Mutations in a minibinder designed against excinuclease ABC subunit C

The target was bacterial excinuclease ABC subunit C, with the sequence: MYYVYTIRSHVDGRIYVGFSNELKQRVKAHNTGQSKYTAKYKPWDLIFYSAFEKQNTAKEFEQYLKSHSGKAFANKHLFRD

The starting binder was: MKKIKLYGEGEGEITIEEANKLLKEKDDKGIWVIVYKSNKPLDEKEFKNIDAIFHFNSEKLDLTLEEAKEIVKQIFKNMGIPIESIILIED

Folding the sequences together gives this model.
């Protein structure tokens, strides 16, 4: 399974969208400062994830969530900020 | 052992233990939305044909089961991917 996940920072509520085939290990890495981009805003909550059988479908969903339209959709329906 | 309701085009009820055998991400509280392809009513043997699993953290998100279902349907519509069957599971 190929995972697309969304984490939310405790620091300022910002959202990070990621892709992994090892979800729990990847989320742990974000929360232990092993990623330069996300380390400044740790700790992070795992808010939402999806698992897809096909990698291409998962990458398409990741791209959607990172797009302007996907961010707007998620903010309106998931995060309601 | 908790029982969870199946919603949508699937039939019957399954236990959380039975659902967790199909799901690789266990121990999380929330709403699971399972998208699968089948030309038959879903049973335990058909769970291996799962296209996608969505999990919404109910401690961090204020969503109902119906809202979670509509979000997944809208996501697949926006991606241009048809949905044949959906199962909803709440922990």
């Amino acid at each position: 399974m190929y995972y697309v996940y969304t984490i939310r920072s405790h620091v300022d509520g910002r959202i990070y969208v990621g892709f992994s085939n090892e979800l729990k290990q990847r989320v742990k890495a974000h929360n232990t400062g092993q990623s330069k981009y996300t380390a400044k805003y740790k700790p992070w909550d795992l808010i939402f994830y999806s698992a897809f059988e096909k990698q291409n479908t998962a990458k398409e969903f990741e791209q959607y969530l990172k797009s302007h339209s996907g961010k707007a959709f998620a903010n309106k329906h998931l995060f309601r900020d | 052992m908790k029982k969870i309701k199946l919603y949508g085009e699937g039939e019957g009820e399954i236990t959380i233990e039975e659902a967790n055998k199909l799901l690789k991400e266990k121990d999380d509280k929330g709403i699971w939305v399972i998208v699968y392809k089948s030309n038959k009513p879903l049973d335990e043997k058909e769970f291996k044909n799962i296209d996608a699993i969505f999990h919404f953290n109910s401690e961090k998100l204020d969503l109902t089961l119906e809202e979670a279902k509509e979000i997944v349907k809208q996501i697949f519509k926006n991606m241009g991917i048809p949905i044949e069957s959906i199962i909803l599971i709440e922990d």

Every structure and binding outcome described here came from a computed prediction of the interface, not from measurement.

The first variant changed aspartate 62 to proline in a binder loop, and predicted binding stayed about the same. Asp62 had made a backbone hydrogen bond with target Arg80, whereas proline made no lasting contact. That bond appeared dispensable, and the starting sequence remained the working design.

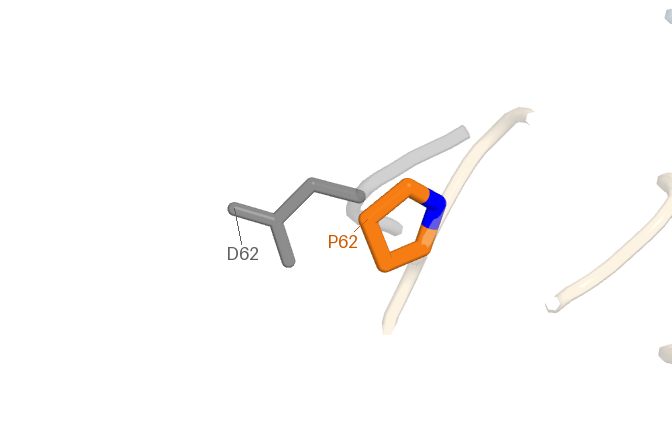
Aspartate 62 to proline, with the old side chain gray and the new one orange; target residues, blue in other close-ups, were too distant to draw. In every panel, a dashed line is a polar contact in that particular model; the text goes by what most predictions agree on, which may be fewer bonds.

Mutating isoleucine 71 to methionine, in the binder's second helix, was expected to leave affinity essentially unchanged. Both residues lay against target Phe73, His77 and Leu78, suggesting that a flexible hydrophobic chain could cover this patch as well as a branched one. Ile71 was retained.

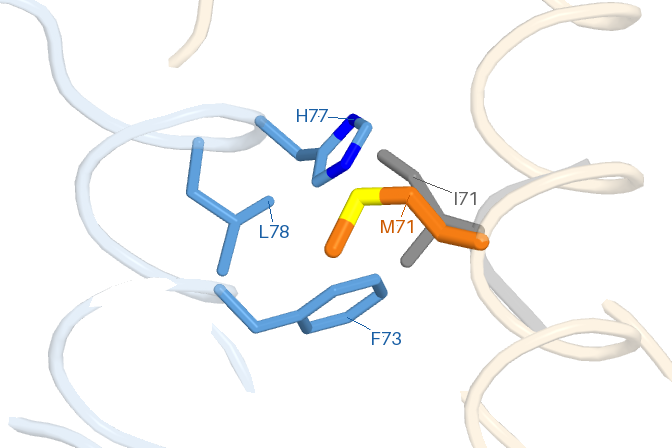
Isoleucine 71 to methionine, with target Phe73, His77 and Leu78.

Glutamate 25 to arginine in the first helix, combined with leucine 61 to methionine in a loop, was neither favored nor disfavored by the calculation. Glu25 had only grazed target Lys24 and Tyr49, and arginine found no stable partner. Met61 preserved the nonpolar contacts of leucine with target Ile47 and Leu78. Neither mutation was kept.

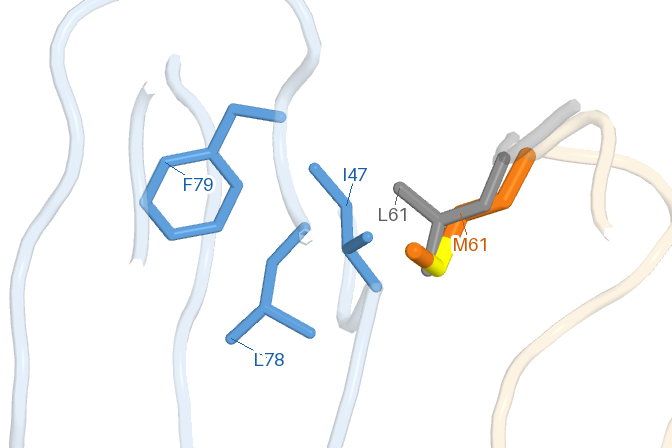
Leucine 61 to methionine, with target Ile47, Leu78 and Phe79.

In the binder's third strand, phenylalanine 56 to methionine made little difference to predicted binding. Methionine still met target Phe48 and Leu78, so an aromatic ring seemed unnecessary there. The neighboring binder residue Asn57 lost its hydrogen bond to the backbone of target Leu46 without evident net cost. The working design kept Phe56.

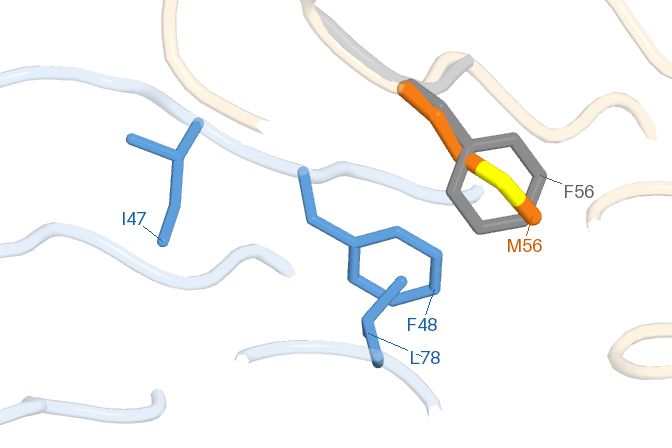
Phenylalanine 56 to methionine, with target Ile47, Phe48 and Leu78.

Phenylalanine 54 to leucine, in the same strand, was predicted to improve binding. Leucine gave up the contact with target Phe52 but stayed against Phe48, Ser50 and Phe61. Binder Ile75 and Met79 now reached target Tyr64, and binder Lys60 gained a backbone hydrogen bond with target Arg8, although the backbone bond between binder Asp51 and target Glu53 was lost. The smaller side chain may have let the second helix settle more closely onto the target's aromatic surface. Leu54 entered the working design.

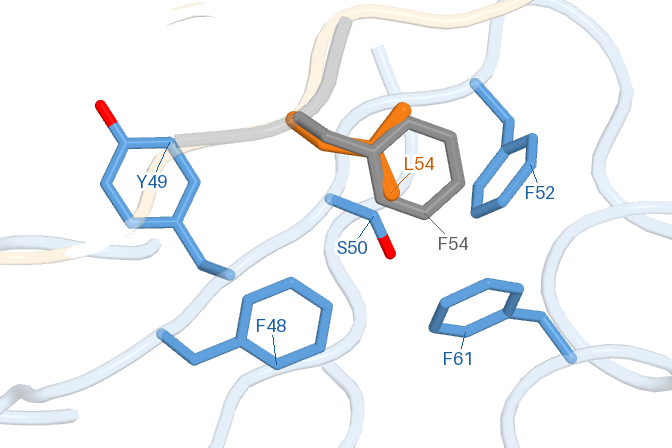
Phenylalanine 54 to leucine, with target Phe48, Tyr49, Ser50, Phe52 and Phe61.

Shortening isoleucine 75 to valine in the second helix was expected to reduce affinity sharply. Valine still touched target Phe61 and Phe73 but no longer reached Tyr64. Binder Leu54 also parted from target Phe61, and binder Leu61 from target Leu78. Removing a single carbon apparently loosened packing well beyond the mutated site, and the variant was discarded.

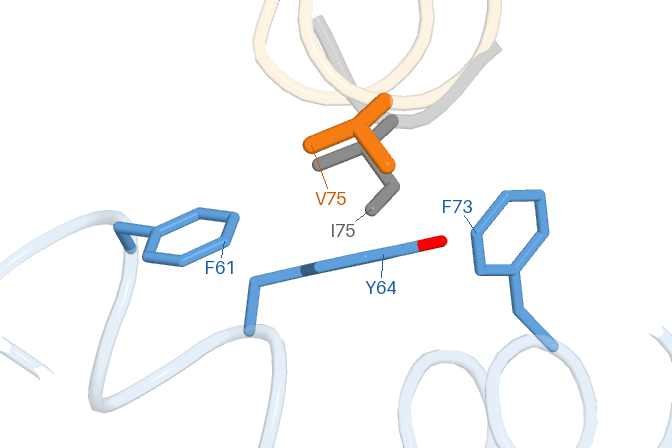
Isoleucine 75 to valine, with target Phe61, Tyr64 and Phe73.

The next variant paired isoleucine 53 to valine in the third strand with aspartate 62 to phenylalanine in a loop, and was disfavored by the calculation. Both positions kept their backbone hydrogen bonds, to target Ala51 and Arg80 respectively, but binder Leu54 lost contact with target Phe61. The new aromatic ring gained no packing against the target. The effect could not be assigned to either mutation alone, and both were dropped.

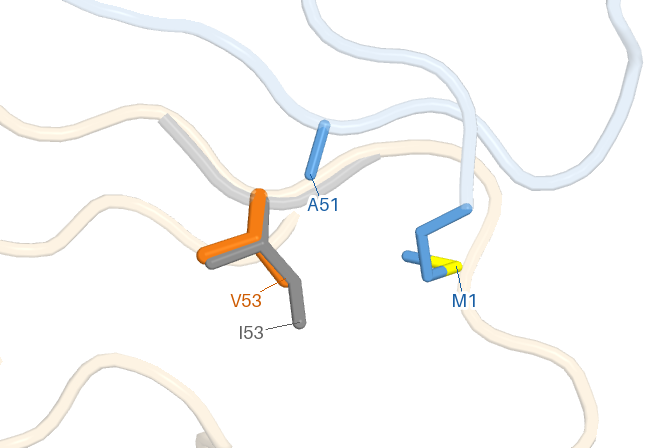
Isoleucine 53 to valine, with target Met1 and Ala51.

Together, asparagine 57 to serine in the third strand and isoleucine 71 to leucine in the second helix were predicted to impair binding severely. Serine maintained the backbone pairing and packing with target Ile47 but lacked the hydrogen bond to the Leu46 backbone. Leu71 held on to target Phe73 and His77 but not Leu78. Binder Leu54 and Ile75 also separated from target Phe61 and Tyr64, respectively. Because loss of the Leu46 bond had been tolerated earlier, it was probably not the whole explanation. Neither mutation was carried forward.

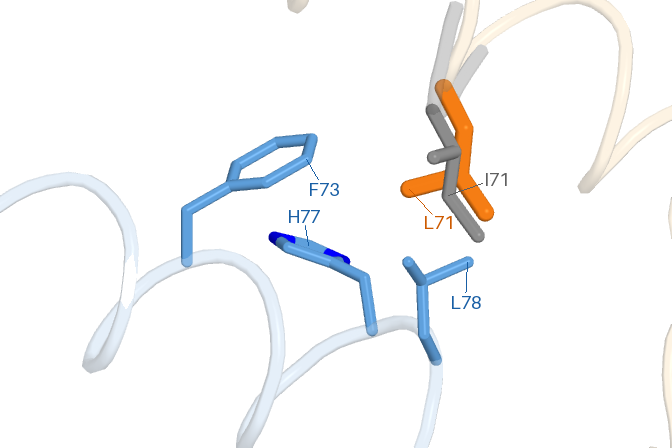
Isoleucine 71 to leucine, with target Phe73, His77 and Leu78.

With phenylalanine 56 to isoleucine, affinity was expected to fall. Isoleucine retained target Phe48 and Leu78 as partners. Binder Leu61 shifted from target Leu78 to Phe79, while binder Leu63 and Phe76 picked up target Leu78 and Phe52, respectively. These contacts did not account for the result. Since methionine had been tolerated, branching close to the backbone may have fitted this site poorly. Phe56 stayed.

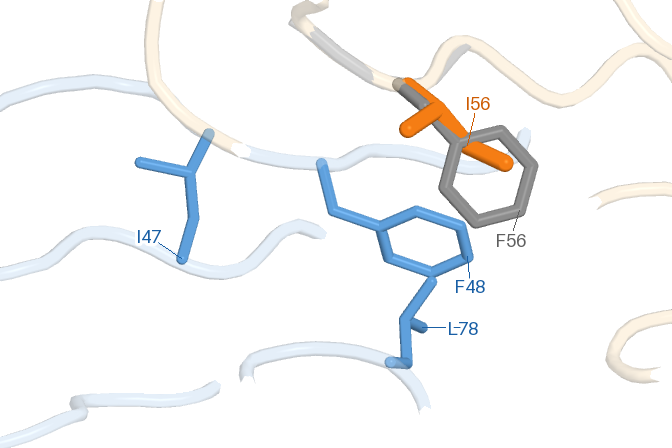
Phenylalanine 56 to isoleucine, with target Ile47, Phe48 and Leu78.

The loop mutation leucine 61 to tryptophan was strongly disfavored by the calculation. Leucine had rested against target Ile47 and Leu78, but the variant could not be placed reliably on the target, leaving its contacts uncertain. A site that had accepted methionine plausibly lacked room for the rigid indole ring. Leu61 was retained.

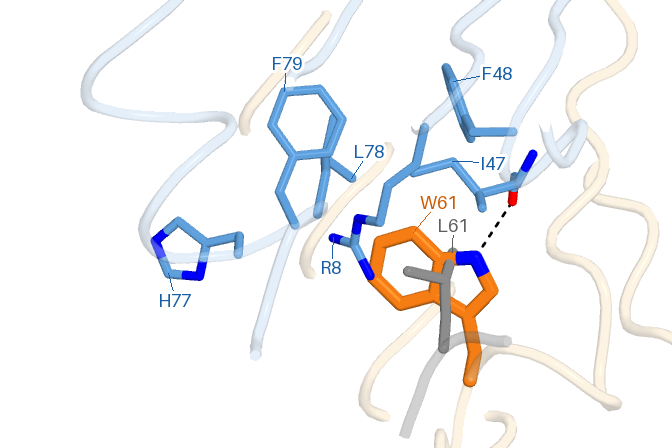
Leucine 61 to tryptophan, with target Arg8, Ile47, Phe48, His77, Leu78 and Phe79.

Further along that loop, leucine 63 to isoleucine had no appreciable effect on predicted binding. Leucine had made only glancing contact with target His77, Leu78 and Arg80, and isoleucine brushed Leu78 alone. So peripheral a side chain presumably had little to lose from a change of shape. The working design was unaltered.

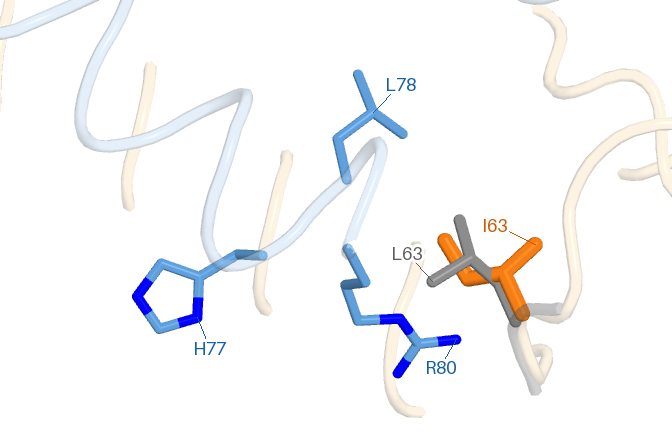
Leucine 63 to isoleucine, with target His77, Leu78 and Arg80.

The same exchange in the third strand, leucine 54 to isoleucine, was predicted to impair binding. Isoleucine kept target Ser50 but lost the aromatic partners Phe48 and Phe61. New contacts from binder Glu25 to target Lys24 and from binder Leu61 to target Phe79 evidently did not compensate. As the two residues are isomers, shape seemed to matter here as well as size, and Leu54 was kept.

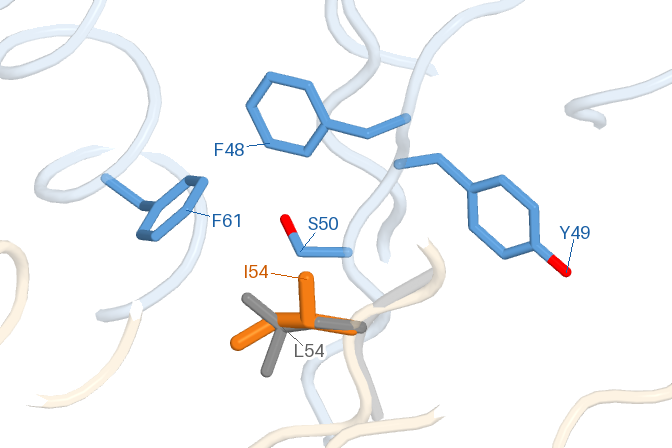
Leucine 54 to isoleucine, with target Phe48, Tyr49, Ser50 and Phe61.

Alanine 52 to tyrosine and histidine 55 to tyrosine, both in the third strand, were jointly expected to reduce affinity. Tyr52 remained against target Phe52, while Tyr55 kept the backbone bond and packing with target Tyr49 and added Leu46. Binder Asp51 regained its bond to target Glu53, and binder Ile53 reached target Met1. However, binder Trp32, Leu54 and Ile75 lost target Tyr49, Phe61 and Tyr64, respectively. The added bulk may have traded central packing for peripheral contacts. The pair was not adopted.

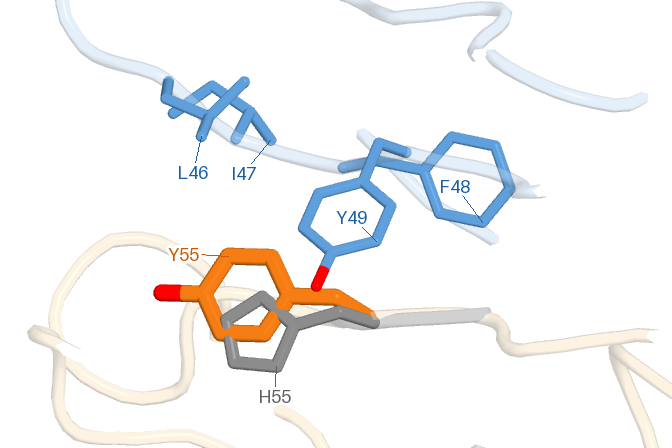
Histidine 55 to tyrosine, with target Leu46, Ile47, Phe48 and Tyr49.

Alanine 52 to lysine, made alone, was predicted to impair binding greatly. Lysine, like alanine, touched target Phe52, and the bond from binder Asp51 to target Glu53 returned. Yet binder Leu54, Leu61 and Ile75 came away from target Phe61, Leu78 and Tyr64, respectively. A long, charged side chain may have kept the binder from seating closely, and a preference for small size would also fit the tyrosine variant. Ala52 remained.

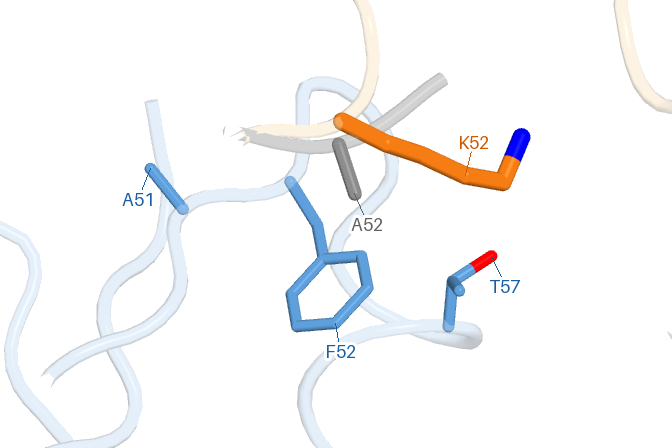
Alanine 52 to lysine, with target Ala51, Phe52 and Thr57.

Leucine 54 to tyrosine was disfavored by the calculation. Tyrosine contacted the same target residues as leucine, Phe48, Ser50 and Phe61, but binder Ile75 lost target Tyr64. That contact had also been absent with the original phenylalanine, suggesting that an aromatic ring at position 54 held the second helix slightly off the target. The working design kept leucine.

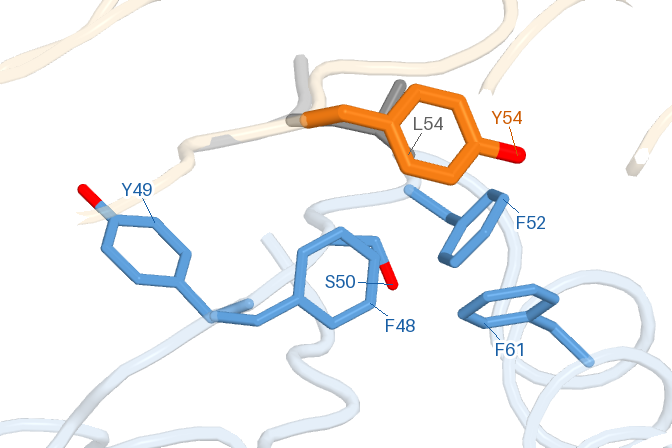
Leucine 54 to tyrosine, with target Phe48, Tyr49, Ser50, Phe52 and Phe61.

In the second helix, methionine 79 to lysine was expected to reduce affinity. Methionine had lain across target Glu60, Phe61 and Tyr64, whereas lysine made only a salt bridge with Glu60. Binder Leu54 and Ile75 again lost target Phe61 and Tyr64, respectively. The charge pair apparently could not replace hydrophobic coverage of those rings, and Met79 was retained.

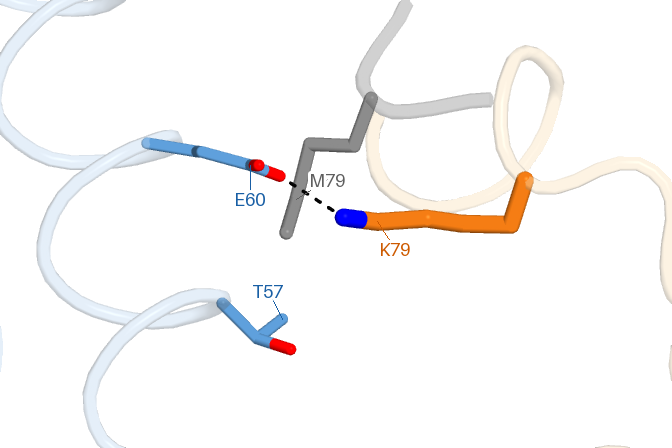
Methionine 79 to lysine, with the old binder superimposed on the new pose and target Thr57 and Glu60 drawn.

Alanine 19 to valine in the first helix, together with histidine 55 to valine in the third strand, was expected to enhance affinity. Position 19 had no persistent target contact before or after. Val55 preserved the backbone bond and packing with target Tyr49, which exchanged its contact with binder Trp32 for a hydrogen bond with binder Glu44. Binder Asp51 paired again with target Glu53, and binder Leu63 replaced Leu61 against target Leu78. Valine's preference for strands may have steadied the pairing, although neither mutation was tested alone. Both joined the working design.

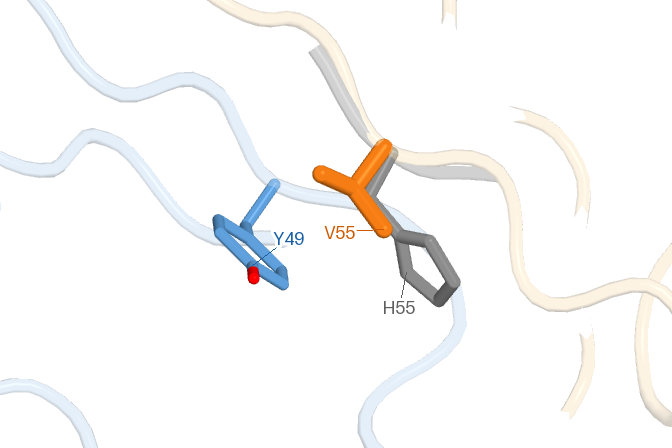
Histidine 55 to valine, with target Tyr49.

Isoleucine 75 to histidine was heavily disfavored by the calculation. Histidine kept target Phe61, Tyr64 and Phe73 as neighbors and even added a hydrogen bond to Tyr64, but binder Leu63 lost target Leu78 and binder Phe76 lost target Phe61. Burying a polar ring probably cost more than the bond returned. Taken with the valine result, this suggested that the site needed a side chain both nonpolar and large enough to fill it. Ile75 stayed.

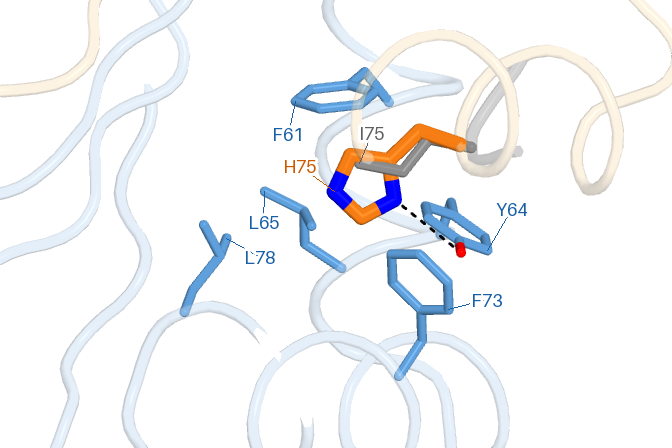
Isoleucine 75 to histidine, with target Phe61, Tyr64, Leu65, Phe73 and Leu78.

Lysine 69 to methionine, in the second helix, was predicted to improve binding. Neither residue engaged the target consistently, and the hydrogen bond from binder Glu44 to target Tyr49 disappeared, so the contacts offered no explanation. An indirect effect on the binder's own helix or packing was possible. Met69 was taken into the working design.

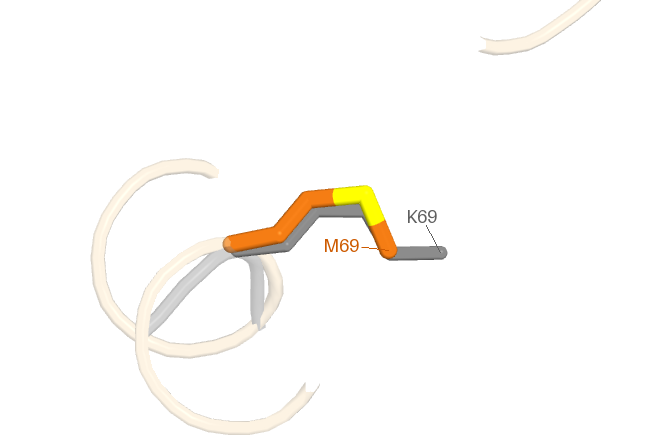
Lysine 69 to methionine, with no target residue near enough to draw.

The best design overall thus carried alanine 19 to valine, phenylalanine 54 to leucine, histidine 55 to valine and lysine 69 to methionine. It was predicted to bind far better than the starting design, and its interface was modelled with confidence.

Its sequence was: MKKIKLYGEGEGEITIEEVNKLLKEKDDKGIWVIVYKSNKPLDEKEFKNIDAILVFNSEKLDLTLEEAMEIVKQIFKNMGIPIESIILIED

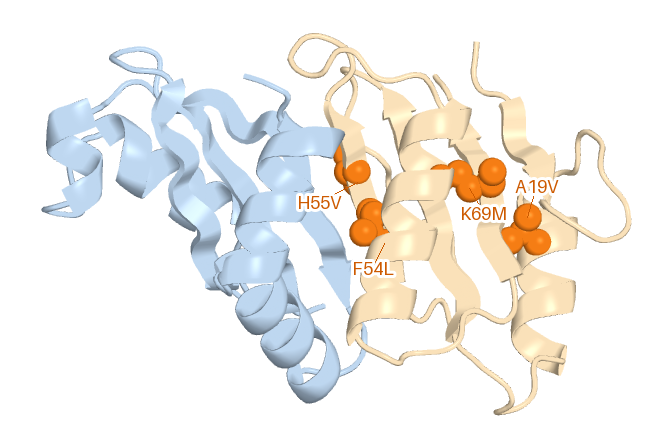
The final complex, with the target pale blue, the binder pale orange and side chains that differ from the start as orange spheres.

Overall, the predictions favored a binder that paired its backbone, from Asp51 to Asn57, with target Glu53, Ala51, Tyr49 and Ile47, and covered the adjoining aromatic surface with closely fitting nonpolar side chains. Along the binder strand, they favored a small alanine at 52, leucine over isoleucine or an aromatic residue at 54, and phenylalanine or methionine over isoleucine at 56. Val55 was favored in combination with Val19, and Met69 was favored without direct target contact.

On the binder's second helix, the calculation preferred Ile75 against target Phe61, Tyr64 and Phe73, with Met79 beside it, and accepted isoleucine or methionine at 71. The loop suited leucine or methionine at 61. Polar contacts persisted around this core, including salt bridges from binder Lys60 and Glu67 to target Asp45 and Arg80, respectively, though their contribution was not tested. The predictions argued against a long, charged residue at 52, tryptophan at 61, a shorter or polar residue at 75, and giving up hydrophobic packing on target Phe61 and Tyr64 for a new hydrogen bond or salt bridge.